Scientist: The target is a galectin from teleost fish: MCVSNRGSKIKNMFFLFEFTIMQAIVYPAGSHCPPHCPPLYPCRFSINVGHDSDNIALHFNPRFDENVIVCNSLSGGSWGEEYREGSLSFNRGEECKFYINFTMEYFFIKLPDGSTMSFPNRLGDIKYKFFEVHGDARIVGIKIK

The starting minibinder is: ENEFEDYSEEELIDMQREASREFSRLMRRIKENSGDDEEAEREERKLVREFERFMQNIWDEMERRFEREQ

The predicted pose of the binder on its target:
């Protein structure tokens, strides 16, 4: 039986520790779609870390339709300058593990292929209480250390 | 690669936290001493790359341990 899964949101996730490490296991949609998903059907998801839905320090947005990772920040409801990172090294329809750590100055993200990328922490805070996976993906697991 | 195999999980987390605090201190010192000139930007990028490498090694070991817990 094929079960269609759409993106999920988890509100009020808290980074209770300064400079914490988070492992996010995400399943981008694809294995639960009809067997012939159209090539033009957009598949994007984001991992969002911040204070609330209007103040996001890390918007980590893999875009399968553009084959790129886009990162940005949201401050008072206004987006900052986009940062675009290489090409995707992971696929829809399979589990993807991400590790996220940050300092006051940068976020550091381990990608599923083992490489690491960074993105400025434009909000500059050391504690964030808002975590969300949005779009065409579901959360499989979260571990916070 | 395996320089972190002999540390406990708590030690690895503490090392990561201490390294993060030191990274922030060094980054601020760069900004205070040089501002936003080209030399400061080069030093910032070098520090970011070094910290990325350190974190990658920690993450690799933590991932191995997460898999053992499964």
């Amino acid at each position: 039986m094929c079960v269609s899964n759409r993106g999920s949101k988890i509100k009020n996730m808290f980074f209770l520790f300064e400079f914490t490490i988070m492992q996010a296991i995400v399943y981008p949609a694809g294995s639960h779609c009809p067997p012939h998903c159209p090539p033009l059907y957009p598949c994007r998801f984001s991992i969002n870390v911040g204070h609330d839905s209007d103040n996001i320090a890390l918007h980590f947005n893999p875009r399968f339709d553009e084959n790129v990772i886009v990162c940005n920040s949201l401050s008072g409801g206004s987006w900052g300058e986009e940062y675009r990172e290489g090409s995707l090294s992971f696929n829809r329809g399979e589990e993807c593990k991400f590790y996220i750590n940050f300092t006051m100055e940068y976020f550091f993200i381990k990608l599923p292929d083992g490489s690491t990328m960074s993105f400025p922490n434009r909000l500059g805070d050391i504690k964030y209480k808002f975590f969300e996976v949005h779009g065409d993906a579901r959360i499989v697991g979260i571990k916070i250390k | 690669e395996n320089e972190f195999e002999d540390y406990s999980e708590e030690e690895l987390i503490d090392m990561q936290r201490e390294a993060s605090r030191e990274f922030s201190r060094l980054m601020r010192r760069i900004k205070e001493n040089s501002g936003d000139d080209e030399e400061a930007e080069r030093e910032e990028r070098k520090l970011v790359r070094e910290f990325e490498r350190f974190m990658q090694n920690i993450w690799d070991e933590m991932e191995r341990r997460f898999e053992r817990e499964q």

Colleague: The structures and every gain or loss in binding here are computed predictions, unconfirmed by measurement.

Scientist: What does E52Y do in the binder's second helix?

Colleague: It is predicted to weaken binding. E52 lies against target F108 and T116 and hydrogen-bonds to S118, whereas the tyrosine variant has no reliable pose. The ring may be too bulky to preserve that polar contact.

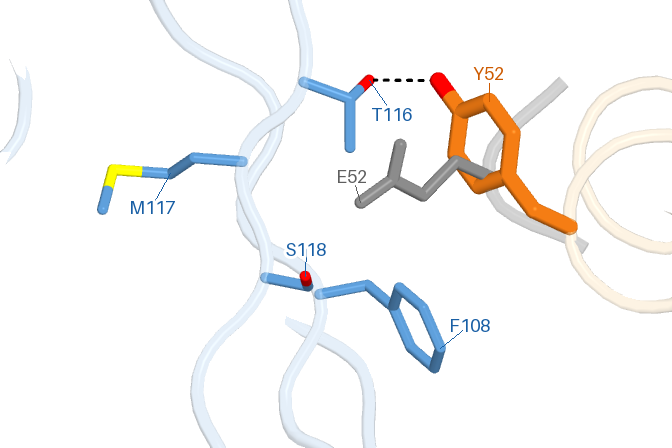
E52Y near target F108, T116 and S118, with the old side chain gray, the new one orange and target residues blue. These views use one predicted model apiece and draw its polar contacts as dashes; only those that persist from model to model count as bonds in the text.

Scientist: And Q16W, in the first helix?

Colleague: It comes out behind in the prediction. Q16 touches target I21 and hydrogen-bonds to N101. With tryptophan the binder's placement becomes uncertain, perhaps because a rigid ring cannot reproduce the slender amide's fit.

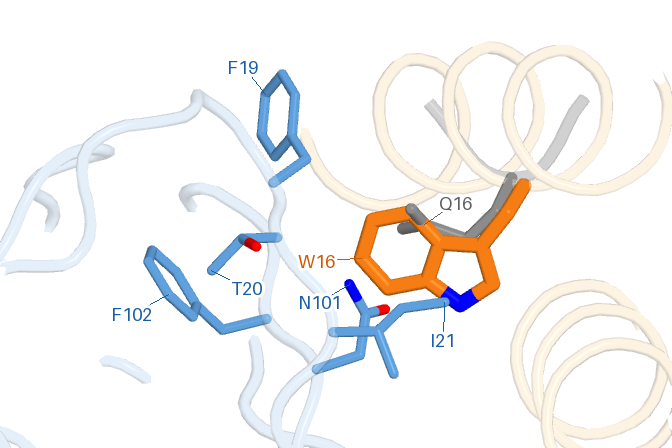
Q16W laid onto the earlier pose, near target F19, I21 and N101.

Scientist: What about F23R+E52D, one in each helix?

Colleague: That variant is predicted to bind far worse, and has no dependable pose. F23 normally nestles against target T103, Y106 and F108. Arginine brings charge to that largely aromatic patch, while aspartate shortens the reach toward target S118. Either could be responsible.

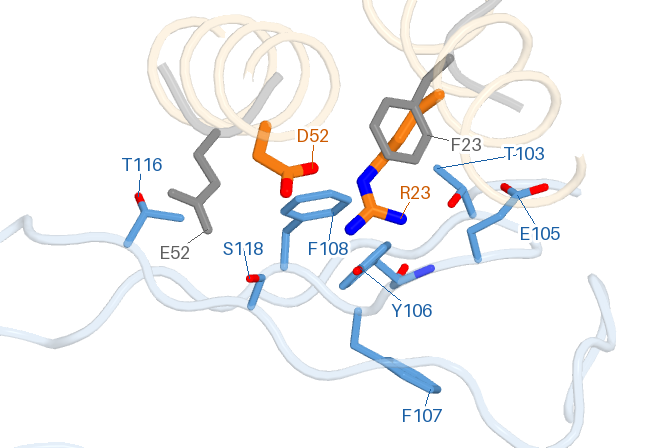
F23R+E52D laid onto the earlier pose, near target T103, Y106, F108 and S118.

Scientist: How does E44N fare in the second helix?

Colleague: It is predicted to diminish binding. E44 rests on target Y106 and hydrogen-bonds to it, but the shorter asparagine makes no lasting contact. The binder shifts, and Q16 leaves target I21, so the glutamate may help hold the helices in position.

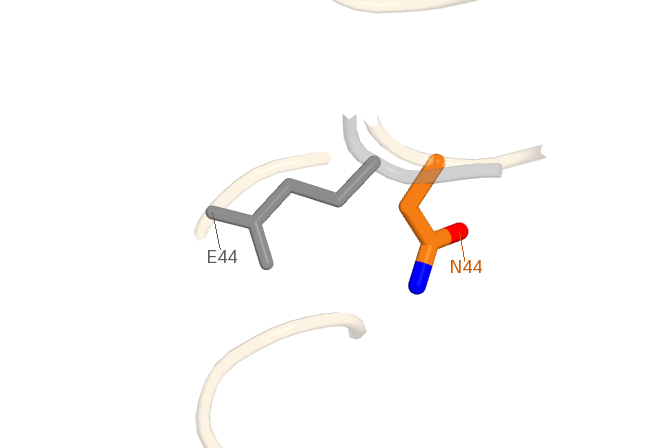
E44N with the old binder laid onto the new pose and no target residue close enough to draw.

Scientist: What happens with F23M+E63W?

Colleague: It comes out far behind in the prediction. Methionine removes the ring that meets target Y106 and F108, and tryptophan removes the charge that pairs E63 with target K110. No trustworthy pose emerges, and the two effects cannot be separated.

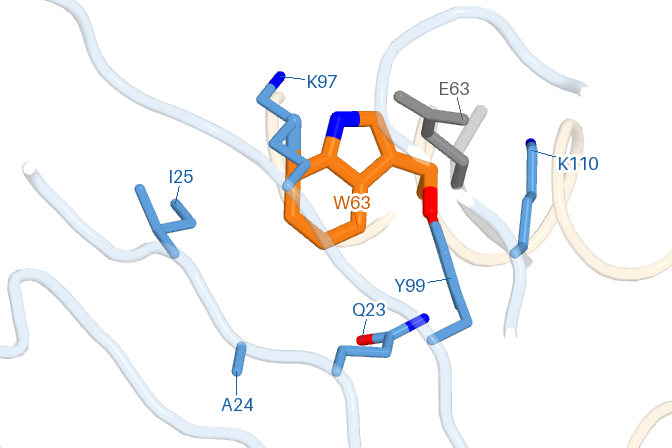
E63W near target K97, Y99 and K110.

Scientist: And the neighbouring substitutions F51I+E52F?

Colleague: They are predicted to weaken binding, and the pose is unresolved. Isoleucine lacks the flat face that F51 offers target T103 and F108, and phenylalanine cannot make E52's side-chain hydrogen bond to target S118. Both losses could matter.

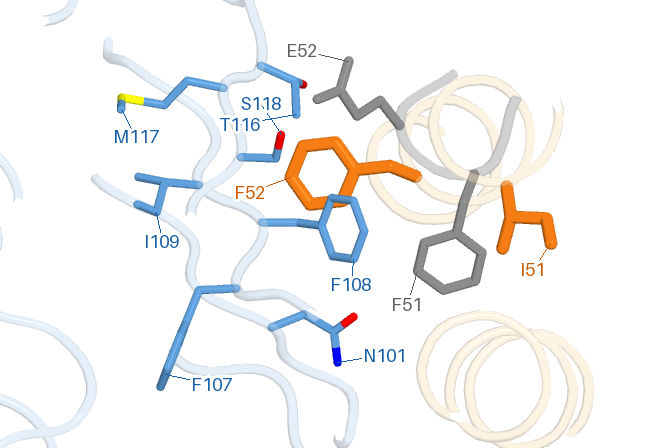
F51I+E52F laid onto the earlier pose, near target F108, T116 and S118.

Scientist: What does W59F do, further along that helix?

Colleague: It is predicted to boost binding greatly, and becomes the best design so far. W59 sits on the target's strands, against Y99, N101, F108, I109, K110 and T116. Phenylalanine keeps those contacts and adds I21 and I100. The smaller ring probably settles more closely onto the sheet.

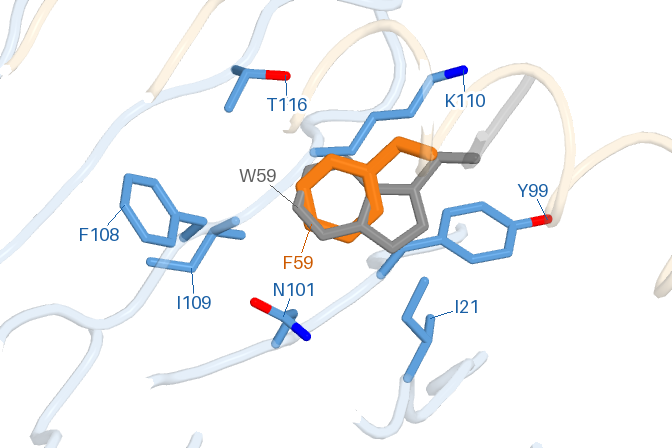
W59F among target I21, Y99, N101, F108 and K110.

Scientist: With F59 in place, what about E9K+E52Q?

Colleague: The variant is predicted to bind far worse. E9, in the first helix, forms a salt bridge with target K145; lysine brings a like charge and only grazes it. Q52 still touches target F108 but loses the hydrogen bond to S118. Both acids may be useful, though their contributions are entangled here.

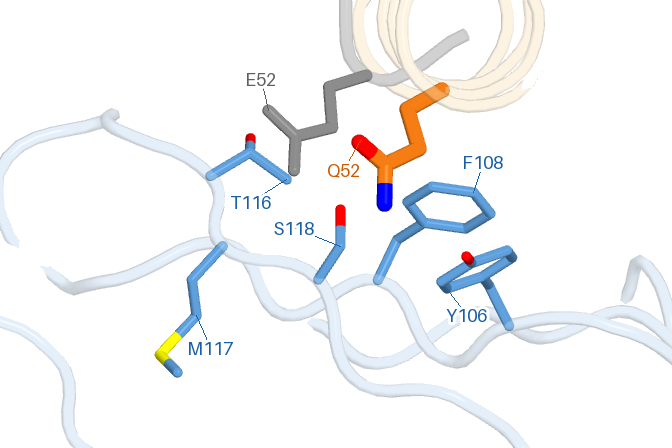
E52Q near target F108, T116 and S118.

Scientist: How about Q56S+E63D, both in the second helix?

Colleague: This pair comes out ahead in the prediction and is now the best design so far. Serine keeps a hydrogen bond to target T116 while giving up glutamine's bonds to the backbone of G114 and T116. Aspartate moves the salt bridge from target K110 to K97 and adds a hydrogen bond to Y99. Binder E52 also gains a bond to the backbone of target S118. Shorter polar side chains may fit this face better, but neither substitution earns the credit alone.

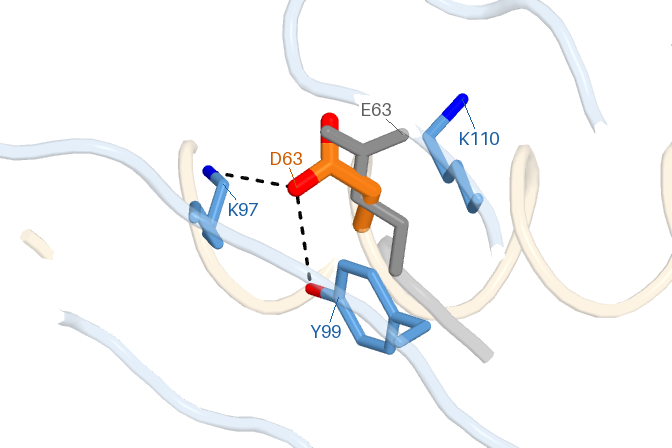
E63D near target K97, Y99 and K110.

Scientist: And adding I13M in the first helix?

Colleague: That is predicted to strengthen binding, so it joins the best design so far. Isoleucine only brushes target K145, whereas methionine packs against target I21, and binder M62 gains contact with target Y99. The longer, flexible side chain seems to reach a hydrophobic surface that the branched one misses.

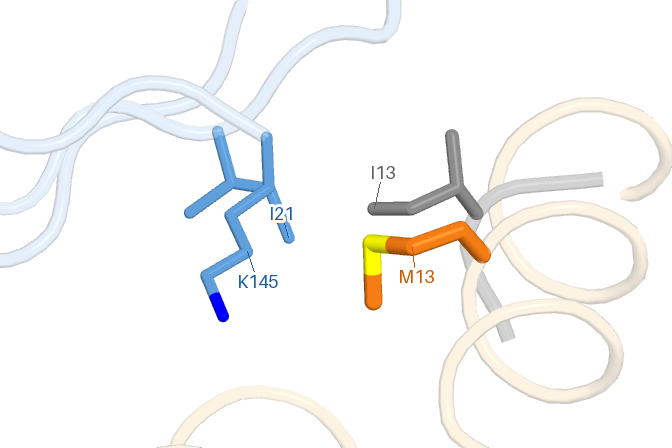
I13M near target I21 and K145.

Scientist: What does E43L do in the second helix?

Colleague: Predicted binding is about the same, so E43 stays. Neither side chain steadily touches the target, which probably leaves the added hydrophobicity nothing to act on.

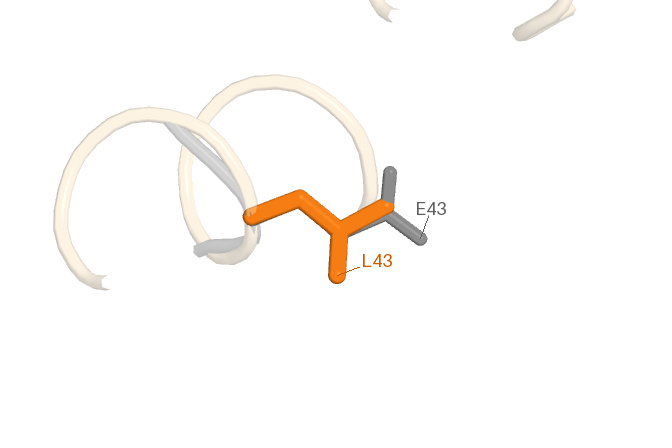
E43L, with no target residue close enough to draw.

Scientist: And K31R, in the first helix?

Colleague: It comes out roughly level in the prediction and is not kept. Lysine has no persistent target contact, while arginine leans against E105 in a target loop. That extra touch, without a salt bridge, apparently adds little.

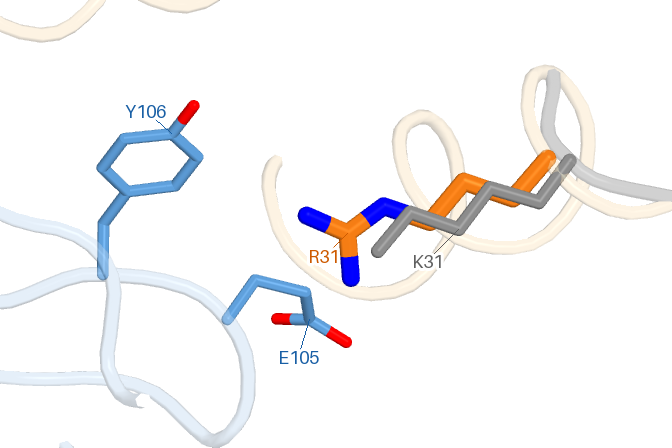
K31R near target E105 and Y106.

Scientist: What about S24D+F66W, one in each helix?

Colleague: Predicted binding is essentially unchanged, and neither is adopted. S24 hydrogen-bonds to target E105; aspartate bonds to T103 and the backbone of M104 and E105, but sits near the like charge of target E18. F66 covers target Q23, I25 and K97, whereas tryptophan keeps Q23 and trades the others for Y99, K143 and K145. Gains and losses may cancel.

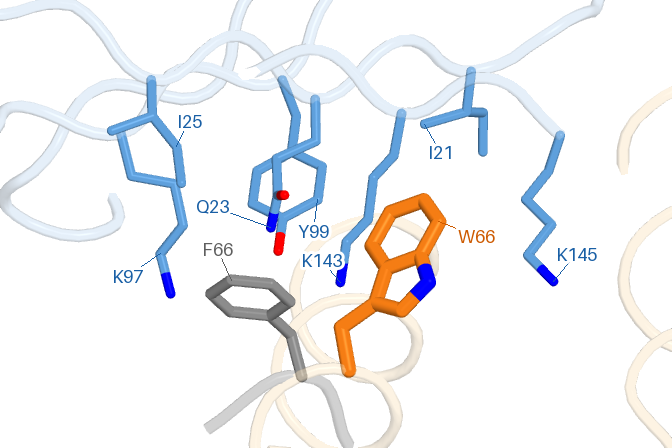
F66W near target Q23, I25, K97, Y99, K143 and K145.

Scientist: And Q16V+F66W?

Colleague: That combination is predicted to bind worse. Valine loses Q16's packing on target I21 and its hydrogen bonds to N101 and the F19 backbone. W66 again leaves target I25 and K97, touching Q23 and K143. Since F66W is tolerated alongside S24D, losing the glutamine is the likelier cause, though that is an inference.

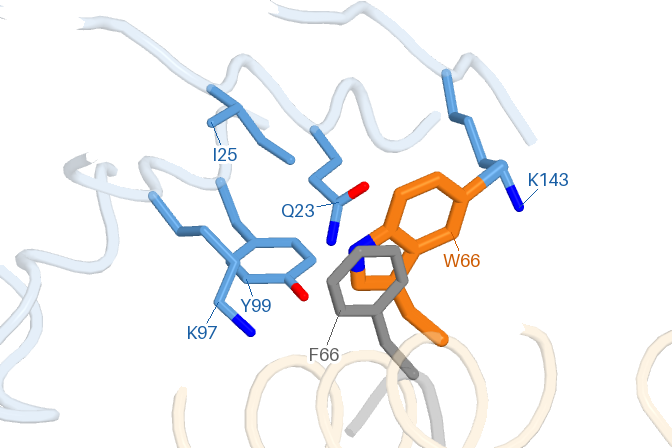
F66W near target Q23, I25, K97 and K143.

Scientist: How does E67W fare, near the end of the second helix?

Colleague: It is predicted to diminish binding sharply. E67 forms a salt bridge with target K97, while tryptophan lies against Q23, K143 and K145 instead. Binder F66 also loses target I25, and M62 loses target Y99. The new packing seems a poor exchange for the charge pair and those nearby contacts.

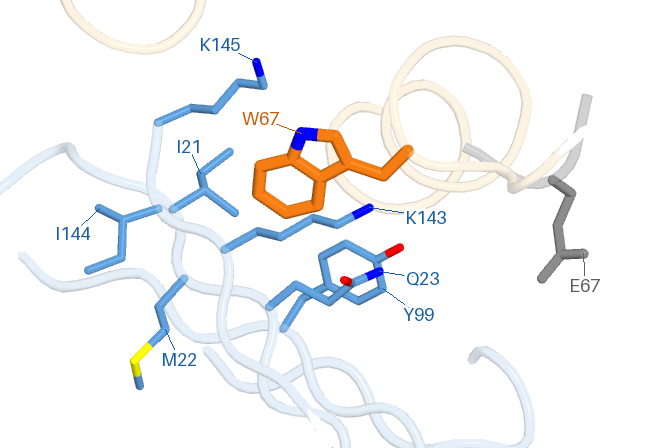
E67W near target Q23, K143 and K145, with the old binder laid onto the new pose.

Scientist: What happens with S24D+G35E?

Colleague: The prediction shows about equal binding, so the best design so far stands. Position 35, in the binder's loop, has no steady target contact with either residue. D24 again bonds to the target's T103 and loop backbone while approaching E18, and binder F23 loses target T103. Repulsion and lost packing may offset the new hydrogen bonds.

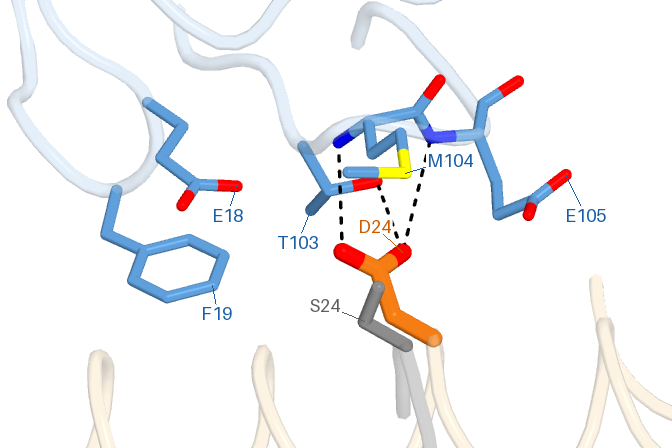
S24D near target E18, T103, M104 and E105.

Scientist: Which design is best overall?

Colleague: The one carrying I13M+Q56S+W59F+E63D. It is predicted to bind far better than the start, with a confidently modelled interface: ENEFEDYSEEELMDMQREASREFSRLMRRIKENSGDDEEAEREERKLVREFERFMSNIFDEMDRRFEREQ

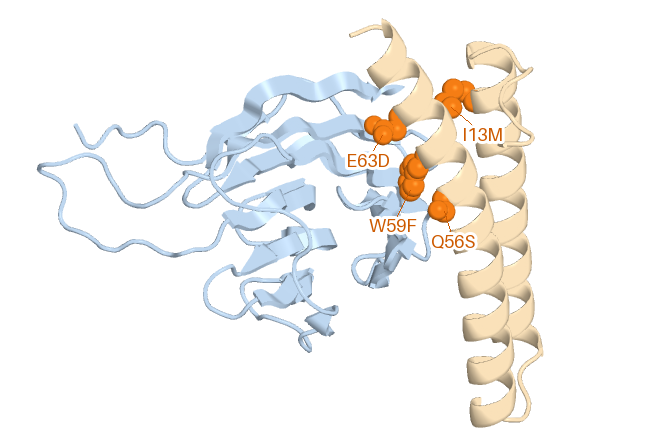
The final complex, with the target pale blue, the binder pale orange and the substituted side chains as orange spheres.

Scientist: So what does this target want from a binder?

Colleague: The predictions favor two helices laying well-fitted hydrophobic side chains across its strands. Phenylalanine suits binder position 59 better than tryptophan, and methionine at 13 reaches target I21. Binder F23 and F51 cover the patch around target F108, and both look worth keeping, although they change only in paired substitutions.

Around that core, the predictions favor polar groups with the reach to meet specific partners: binder Q16 for target N101, E44 for Y106, E52 for S118 and S56 for T116. Acids face the target's lysines, with binder E9 at K145, and D63 and E67 at K97. The support for S56 and D63 is joint.

They disfavor large rings in place of Q16, E52 or E67, and shortening E44 to asparagine. Substitutions away from the interface, or extra contacts at the target's E105 loop, offer little predicted gain.